User: The target is a DUF3006 domain-containing protein from Nanoarchaeota.

Target sequence: MYESFDYIKEGIIYGKIKNIMKDKVIIEISGKEYAFDKPVDINKLNLGDYVRFYMKNNNIIYIEKISQNLYENIKKILESLNE

Starting nanobody, numbered sequentially: QVQLVESGGGLVQAGGSLRLSCAASGRTSSISAMGWYRQAPGKQRELVAAITTNGKTVYGDFVKGRFTISRGNAKNTVYLQMNSLSVEDTAVYYCAALQVNRGGSGKYFSISKEYWGQGTQVTVSS

Predicted starting complex, target first:
């Protein structure tokens, strides 16, 4: 059972592709897995890809692959805001 | 909106130093972190350094202690001191600023805005 994802009016989120299903994509965000409706550009992505995606009104508008290094560095920046 | 203006780029010999500056103007109170990214021809943009509003710093692995990010007295300016430069450091350096929100439950962050400067060229000659 995947976690409920909070409503997002608008924002960019970083995550890792965990599964690509018929109608849904499963993305790990901060250690938890969430299900989203598949965006039209999902065809360019694979399992295990690190991604940044733009959400508007709880829908993924676009999604793109990023390097693991960029993902880890932005994750460090975001986690540092909690310290 | 926020505008970012970089300065301090140029030509430097290997082993030399440069100091980059980035000044933010506009609605800067909502900025959560500022930093530097770089992009060389044919390569992906990569993080060089970032500093958060609570003073924490993050560096890209390639920095290896050679660069230091700091914030000016008026929080709206960040500096990148770049020492021991090599040819591999040749790139366009972009200042960036992040505006960040927590998710509704507080379990994750979303980036509500990313701001980018126009970039400043750093060229390291051998």
């Amino acid at each position: 059972m995947y976690e409920s994802f909070d409503y997002i009016k608008e924002g960019i989120i970083y995550g890792k592709i965990k599964n690509i299903m018929k109608d849904k994509v499963i993305i790990e965000i901060s250690g938890k897995e969430y299900a989203f409706d598949k965006p039209v550009d999902i065809n360019k992505l694979n399992l295990g890809d690190y991604v940044r995606f733009y959400m508007k009104n709880n829908n993924i508008i676009y999604i793109e692959k990023i390097s693991q290094n960029l993902y880890e560095n932005i994750k460090k920046i975001l986690e540092s805001l909690n310290e | 909106q926020v505008q970012l203006v970089e300065s301090g780029g140029g030509l430097v010999q290997a082993g030399g130093s440069l100091r980059l500056s980035c000044a933010a103007s506009g609605r800067t109170s909502s900025i959560s972190a500022m930093g530097w990214y770089r992009q060389a021809p044919g390569k992906q943009r990569e993080l060089v350094a970032a500093i958060t509003t609570n003073g924490k710093t993050v560096y890209g692995d390639f920095v290896k202690g050679r660069f230091t990010i700091s914030r000016g007295n008026a929080k709206n300016t960040v500096y990148l001191q770049m020492n021991s430069l090599s040819v591999e450091d040749t790139a366009v350096y972009y200042c960036a600023a992040l505006q960040v929100n927590r998710g509704g439950s507080g379990k994750y962050f979303s980036i509500s805005k990313e701001y980018w400067g126009q970039g400043t060229q750093v060229t390291v000659s051998s």

Expert: Every structure and binding effect here is predicted, and none is measured.

User: What does V58D+R102N do to the nanobody in the first round?

Expert: It gives a poorer predicted binder, so the starting design remains the current lead. Originally, V58 in CDR2 rests against target K76 and I77, and R102 in CDR3 hydrogen-bonds to target N82. The mutant cannot be placed reliably, and neither mutation can be singled out.

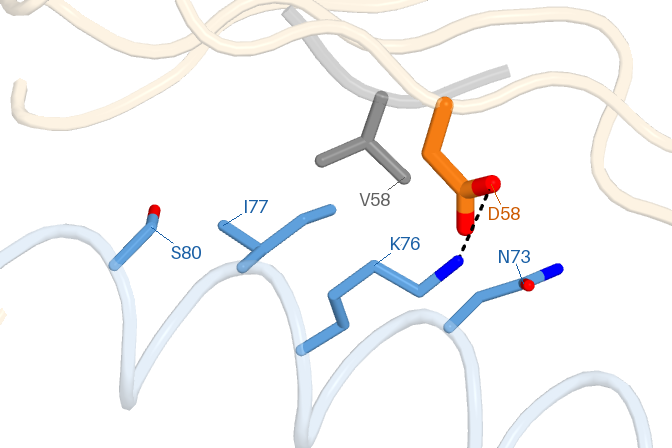
V58D beside target N73, K76, I77 and S80, with the old side chain gray, the new one orange and target residues blue. Each close-up shows one of several predicted models, with close polar atoms joined by dashes; only those that persist from model to model count as bonds in the text.

User: What about R102K+S105G?

Expert: Predicted binding is about the same, and the current lead stays. Lysine preserves the positive charge and the hydrogen bond to target N82, while binder position 105 only grazes target D6 either way.

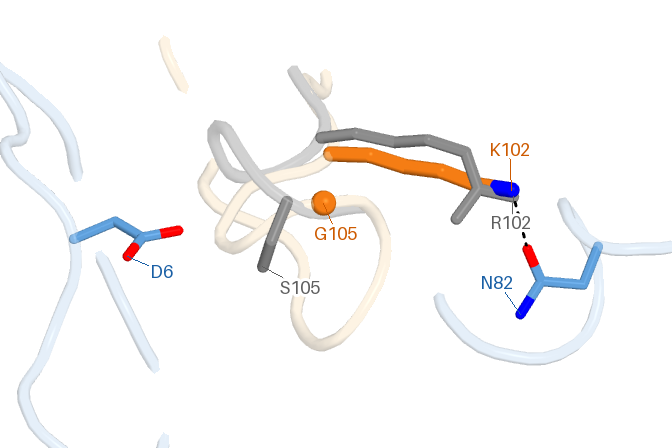
R102K+S105G near target D6 and N82.

User: And K107G+Y108S+F109P in CDR3?

Expert: This is computed to be roughly neutral and is not kept. G107 and S108 have no stable contacts, whereas Y108 lies against target F5 and I29. P109 keeps target L78 but gives up L81 and N82. New framework contacts, including binder Y37 on target L70, may compensate.

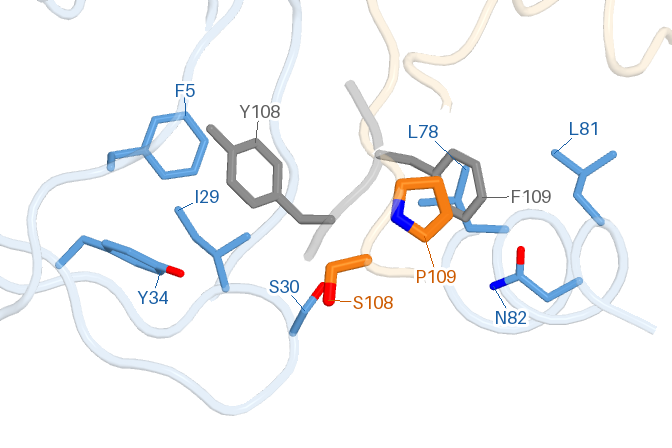
Y108S+F109P with target F5, I29, L78, L81 and N82.

User: How does I111V fare?

Expert: It makes little predicted difference, so I111 stays. The smaller valine loses contact with target Y14 but retains the main-chain hydrogen bond to target I12, which needs no side-chain atoms.

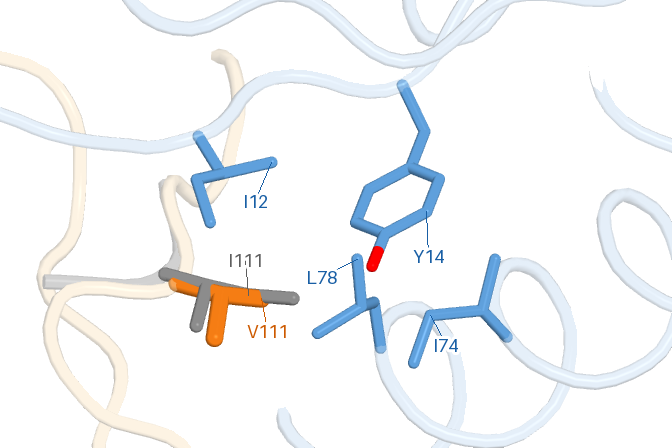
I111V beside target I12, Y14, I74 and L78.

User: What happens with Y108R+F109P?

Expert: The pair is predicted to bind more tightly and becomes the current lead. Binder position 108 leaves target F5 and I29 to lie against Y7 and hydrogen-bond to Y34, despite the like charge of target K32 nearby. P109 touches target L78 and N82, and binder K56 gains a salt bridge to target E83. Proline also appears in the neutral third round, so arginine may matter, but neither is tested alone.

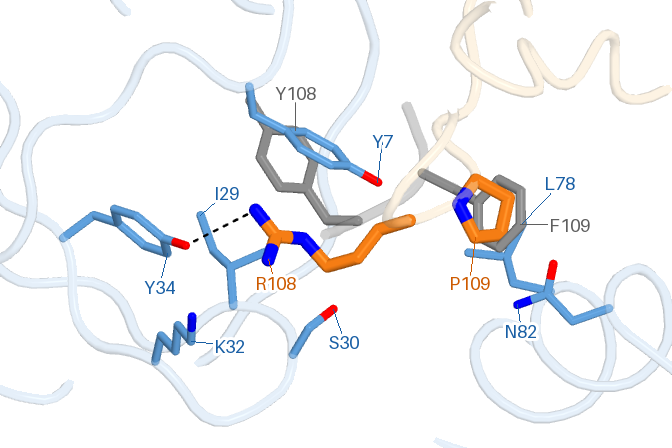
Y108R+F109P among target Y7, K32, Y34, L78 and N82.

User: What does V58W do?

Expert: It is computed to be unfavorable and is dropped. Valine sits against N73, K76 and I77 on a target helix. Tryptophan trades N73 for S80, while binder L47 and A50 lose target I77, suggesting that the bulky ring disturbs its neighbors' fit.

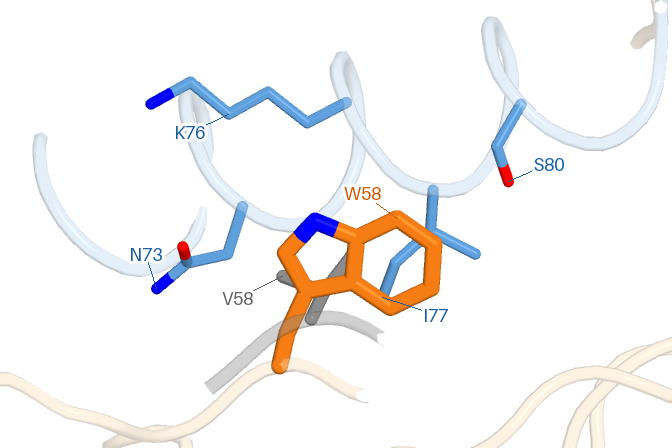
V58W against target N73, K76, I77 and S80.

User: And V58D alone?

Expert: This mutant is predicted to bind more weakly, so valine stays. Aspartate forms a salt bridge with target K76 but gives up valine's packing, and binder L47 and A50 again lose target I77. The charge pair apparently cannot replace that nonpolar fit.

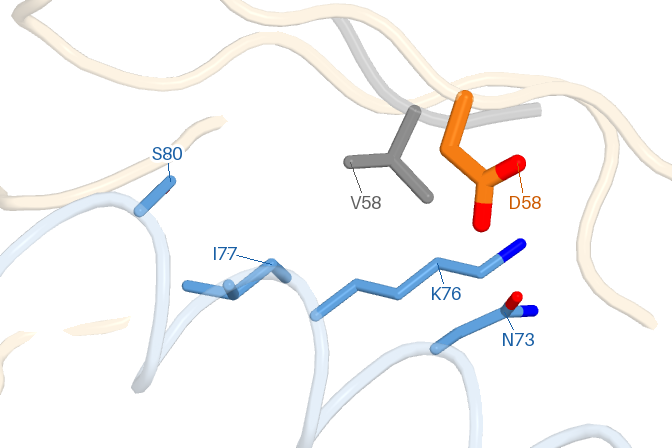
V58D against target N73, K76, I77 and S80.

User: What about L98M in CDR3?

Expert: The result is a better predicted binder and the new current lead. Leucine only brushes target I77, while the flexible methionine brushes I74, I77 and L78. Such light contacts do not clearly explain the gain.

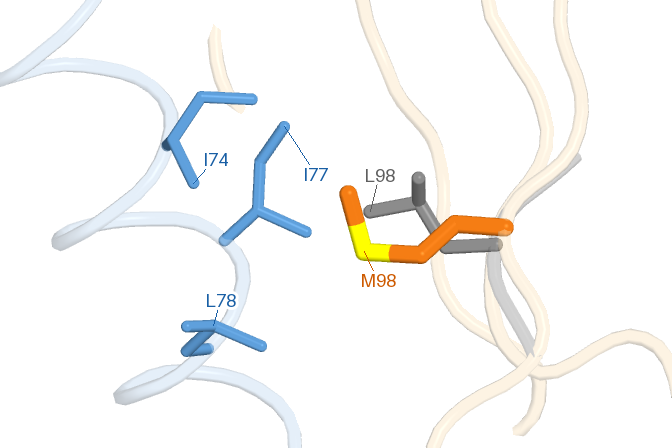
L98M near target I74, I77 and L78.

User: How does A33G+R102E compare?

Expert: It is predicted to bind far more weakly and is discarded. In the current lead, R102 lies against target L81 and hydrogen-bonds to its backbone, while A33 in CDR1 skims target I77. Neither replacement holds a contact, and binder V100 loses target L78. The charge reversal, the flexible glycine or both could be responsible.

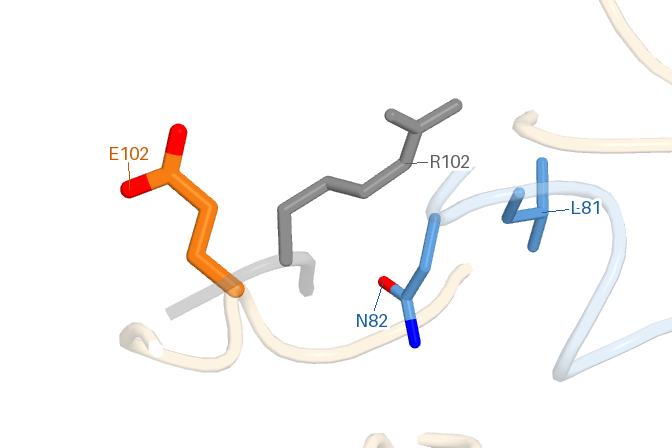
R102E beside target L81 and N82.

User: What comes of V58M?

Expert: It is computed to be strongly unfavorable, leaving the current lead in place. Methionine still touches target K76 and I77, but binder L47, R108 and S110 lose target I77, Y7 and I8, respectively. Being nonpolar seems insufficient here, and valine's compact shape may matter.

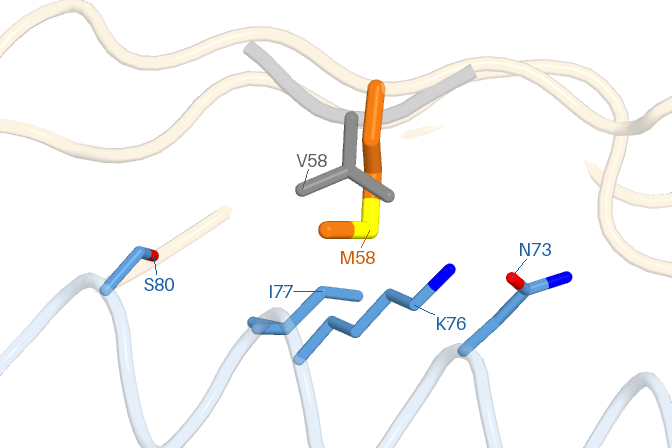
V58M against target N73, K76, I77 and S80.

User: And T53L+R102Y+R108W?

Expert: This is a poorer predicted binder and is not kept. W108 spreads over target F5, D6, I13, I29 and Y34, position 102 moves from target L81 to N82, and position 53 still just grazes target L81. Meanwhile, binder Y37, Q44 and S110 lose contacts, which may outweigh tryptophan's broad footprint.

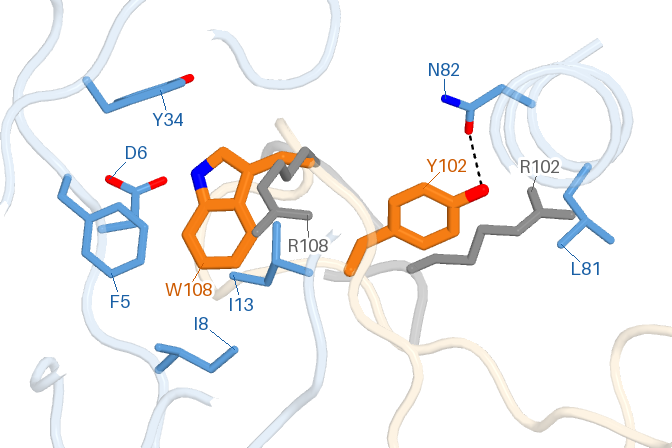
R102Y+R108W with target F5, D6, I13, Y34 and N82, the old binder overlaid on the new pose.

User: What does S112L do?

Expert: It is computed to be favorable and joins the current lead. Serine has no lasting contact, whereas leucine nestles against target I12, Y14 and L78 and makes a main-chain hydrogen bond to I12. Covering this nonpolar patch between strand and helix plausibly explains the gain. The loop also rearranges: binder R108 forms a salt bridge with target D6, P109 reaches target F5 and I29, and binder R102 loses its hydrogen bond to target L81.

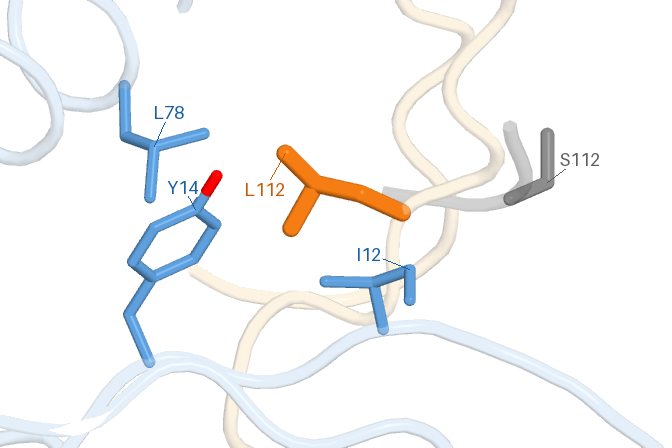
S112L beside target I12, Y14 and L78.

User: How about R102K+G104E?

Expert: Predicted binding is essentially unchanged, and the pair is set aside. K102 gains a hydrogen bond to target N82, with no evident benefit, while binder position 104 remains without a stable partner.

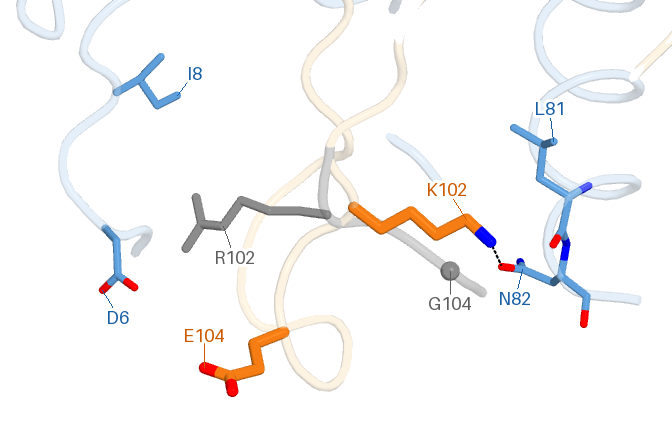
R102K+G104E near target D6, I8, L81 and N82.

User: And P109W?

Expert: Weaker binding is predicted, so proline stays. Proline lies against target F5, I29 and Y34, whereas tryptophan moves to L78 and L81 and hydrogen-bonds to N82. Binder S110 and I111 lose or change partners, suggesting that the large ring pulls the loop into a less suitable arrangement.

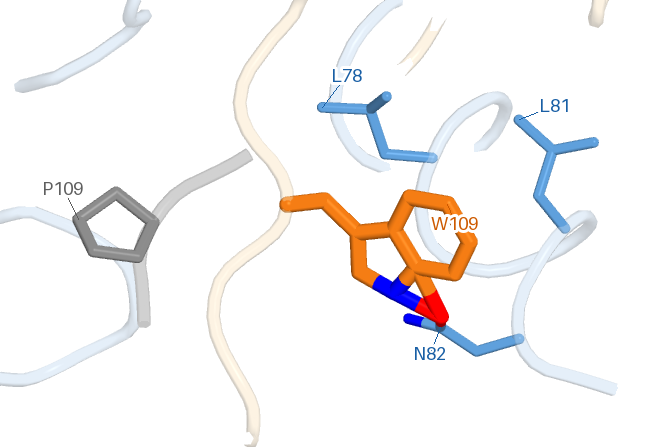
P109W with target L78, L81 and N82, the old binder overlaid on the new pose.

User: What happens with P109L+S110A+L112K?

Expert: The combination is computed to be unfavorable and is dropped. L109 only skims target L78, position 110 moves from target L78 to I8, and K112 keeps none of leucine's contacts. A charge probably suits that nonpolar patch poorly, though this round does not separate it from the loss of proline.

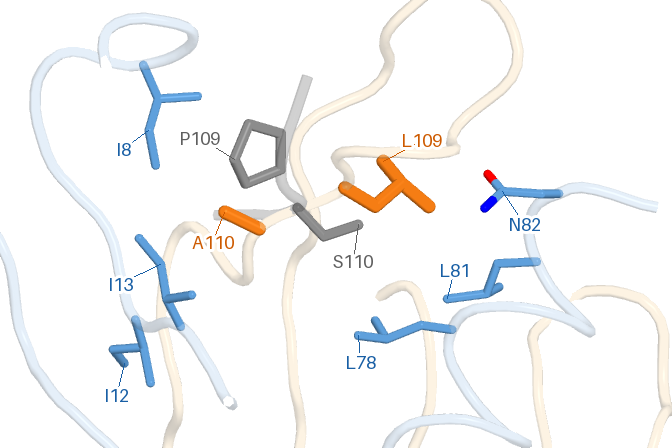
P109L+S110A near target I8, I12 and L78, the old binder overlaid on the new pose.

User: What about M98L+S110A+L112F?

Expert: This design is predicted to bind more tightly and becomes the current lead. F112 keeps leucine's contacts and also reaches target I74. A110 touches target L78 as serine does, and the restored L98 makes lighter contact with target I77. Fuller coverage by the aromatic ring is a plausible reason, but the three mutations are not separated.

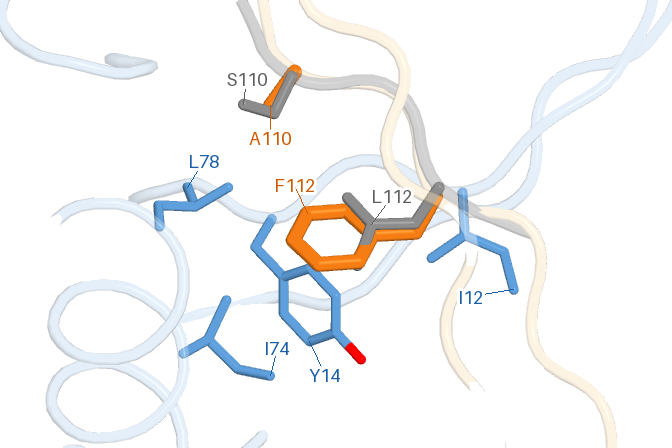
S110A+L112F beside target I12, Y14, I74 and L78.

User: And T53I+V58R+F112I?

Expert: It is a far poorer predicted binder and is rejected. The pose shifts, and I112 merely grazes target E10, G11 and I12, without the main-chain hydrogen bond. R58 hydrogen-bonds to target N73 but brings positive charge near target K76, while I53 stays marginal. The changes at 58 and 112 could both contribute.

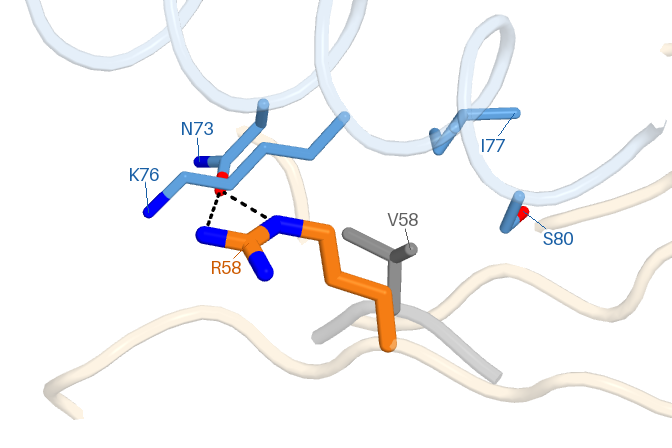
V58R against target N73, K76, I77 and S80.

User: Which design is best overall?

Expert: The current lead from round sixteen is a far better predicted binder than the start, from which it differs by Y108R+F109P+S110A+S112F.

Its sequence: QVQLVESGGGLVQAGGSLRLSCAASGRTSSISAMGWYRQAPGKQRELVAAITTNGKTVYGDFVKGRFTISRGNAKNTVYLQMNSLSVEDTAVYYCAALQVNRGGSGKRPAIFKEYWGQGTQVTVSS

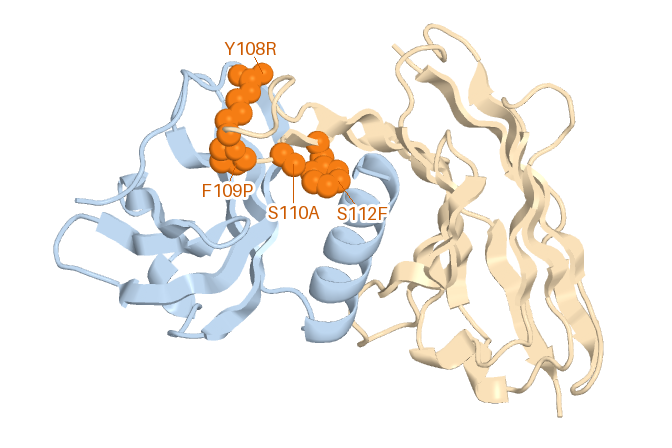
The whole complex, with the target pale blue, the binder pale orange and the side chains of Y108R+F109P+S110A+S112F as orange spheres.

User: What does this target want from a binder?

Expert: The predictions favor nonpolar coverage of its helix and the neighboring strand. Binder position 112 suits leucine or phenylalanine, lying across target I12, Y14 and L78 with a main-chain hydrogen bond to I12. At binder position 58, compact valine is preferred against target N73, K76 and I77, while binder S32, T52 and V100 surround target L81.

In CDR3, the favored arrangement puts P109 on target F5 and I29, a small residue at 110 on target L78, and I111 on target I8 and I13. Salt bridges flank these, from binder R108 to target D6 and binder E114 to target R52. Binder position 102 tolerates arginine or lysine.

The predictions argue against long, bulky or charged residues at 58 and tryptophan at 109. Lysine or isoleucine at 112 and glutamate at 102 also look risky, though they appear only alongside other mutations.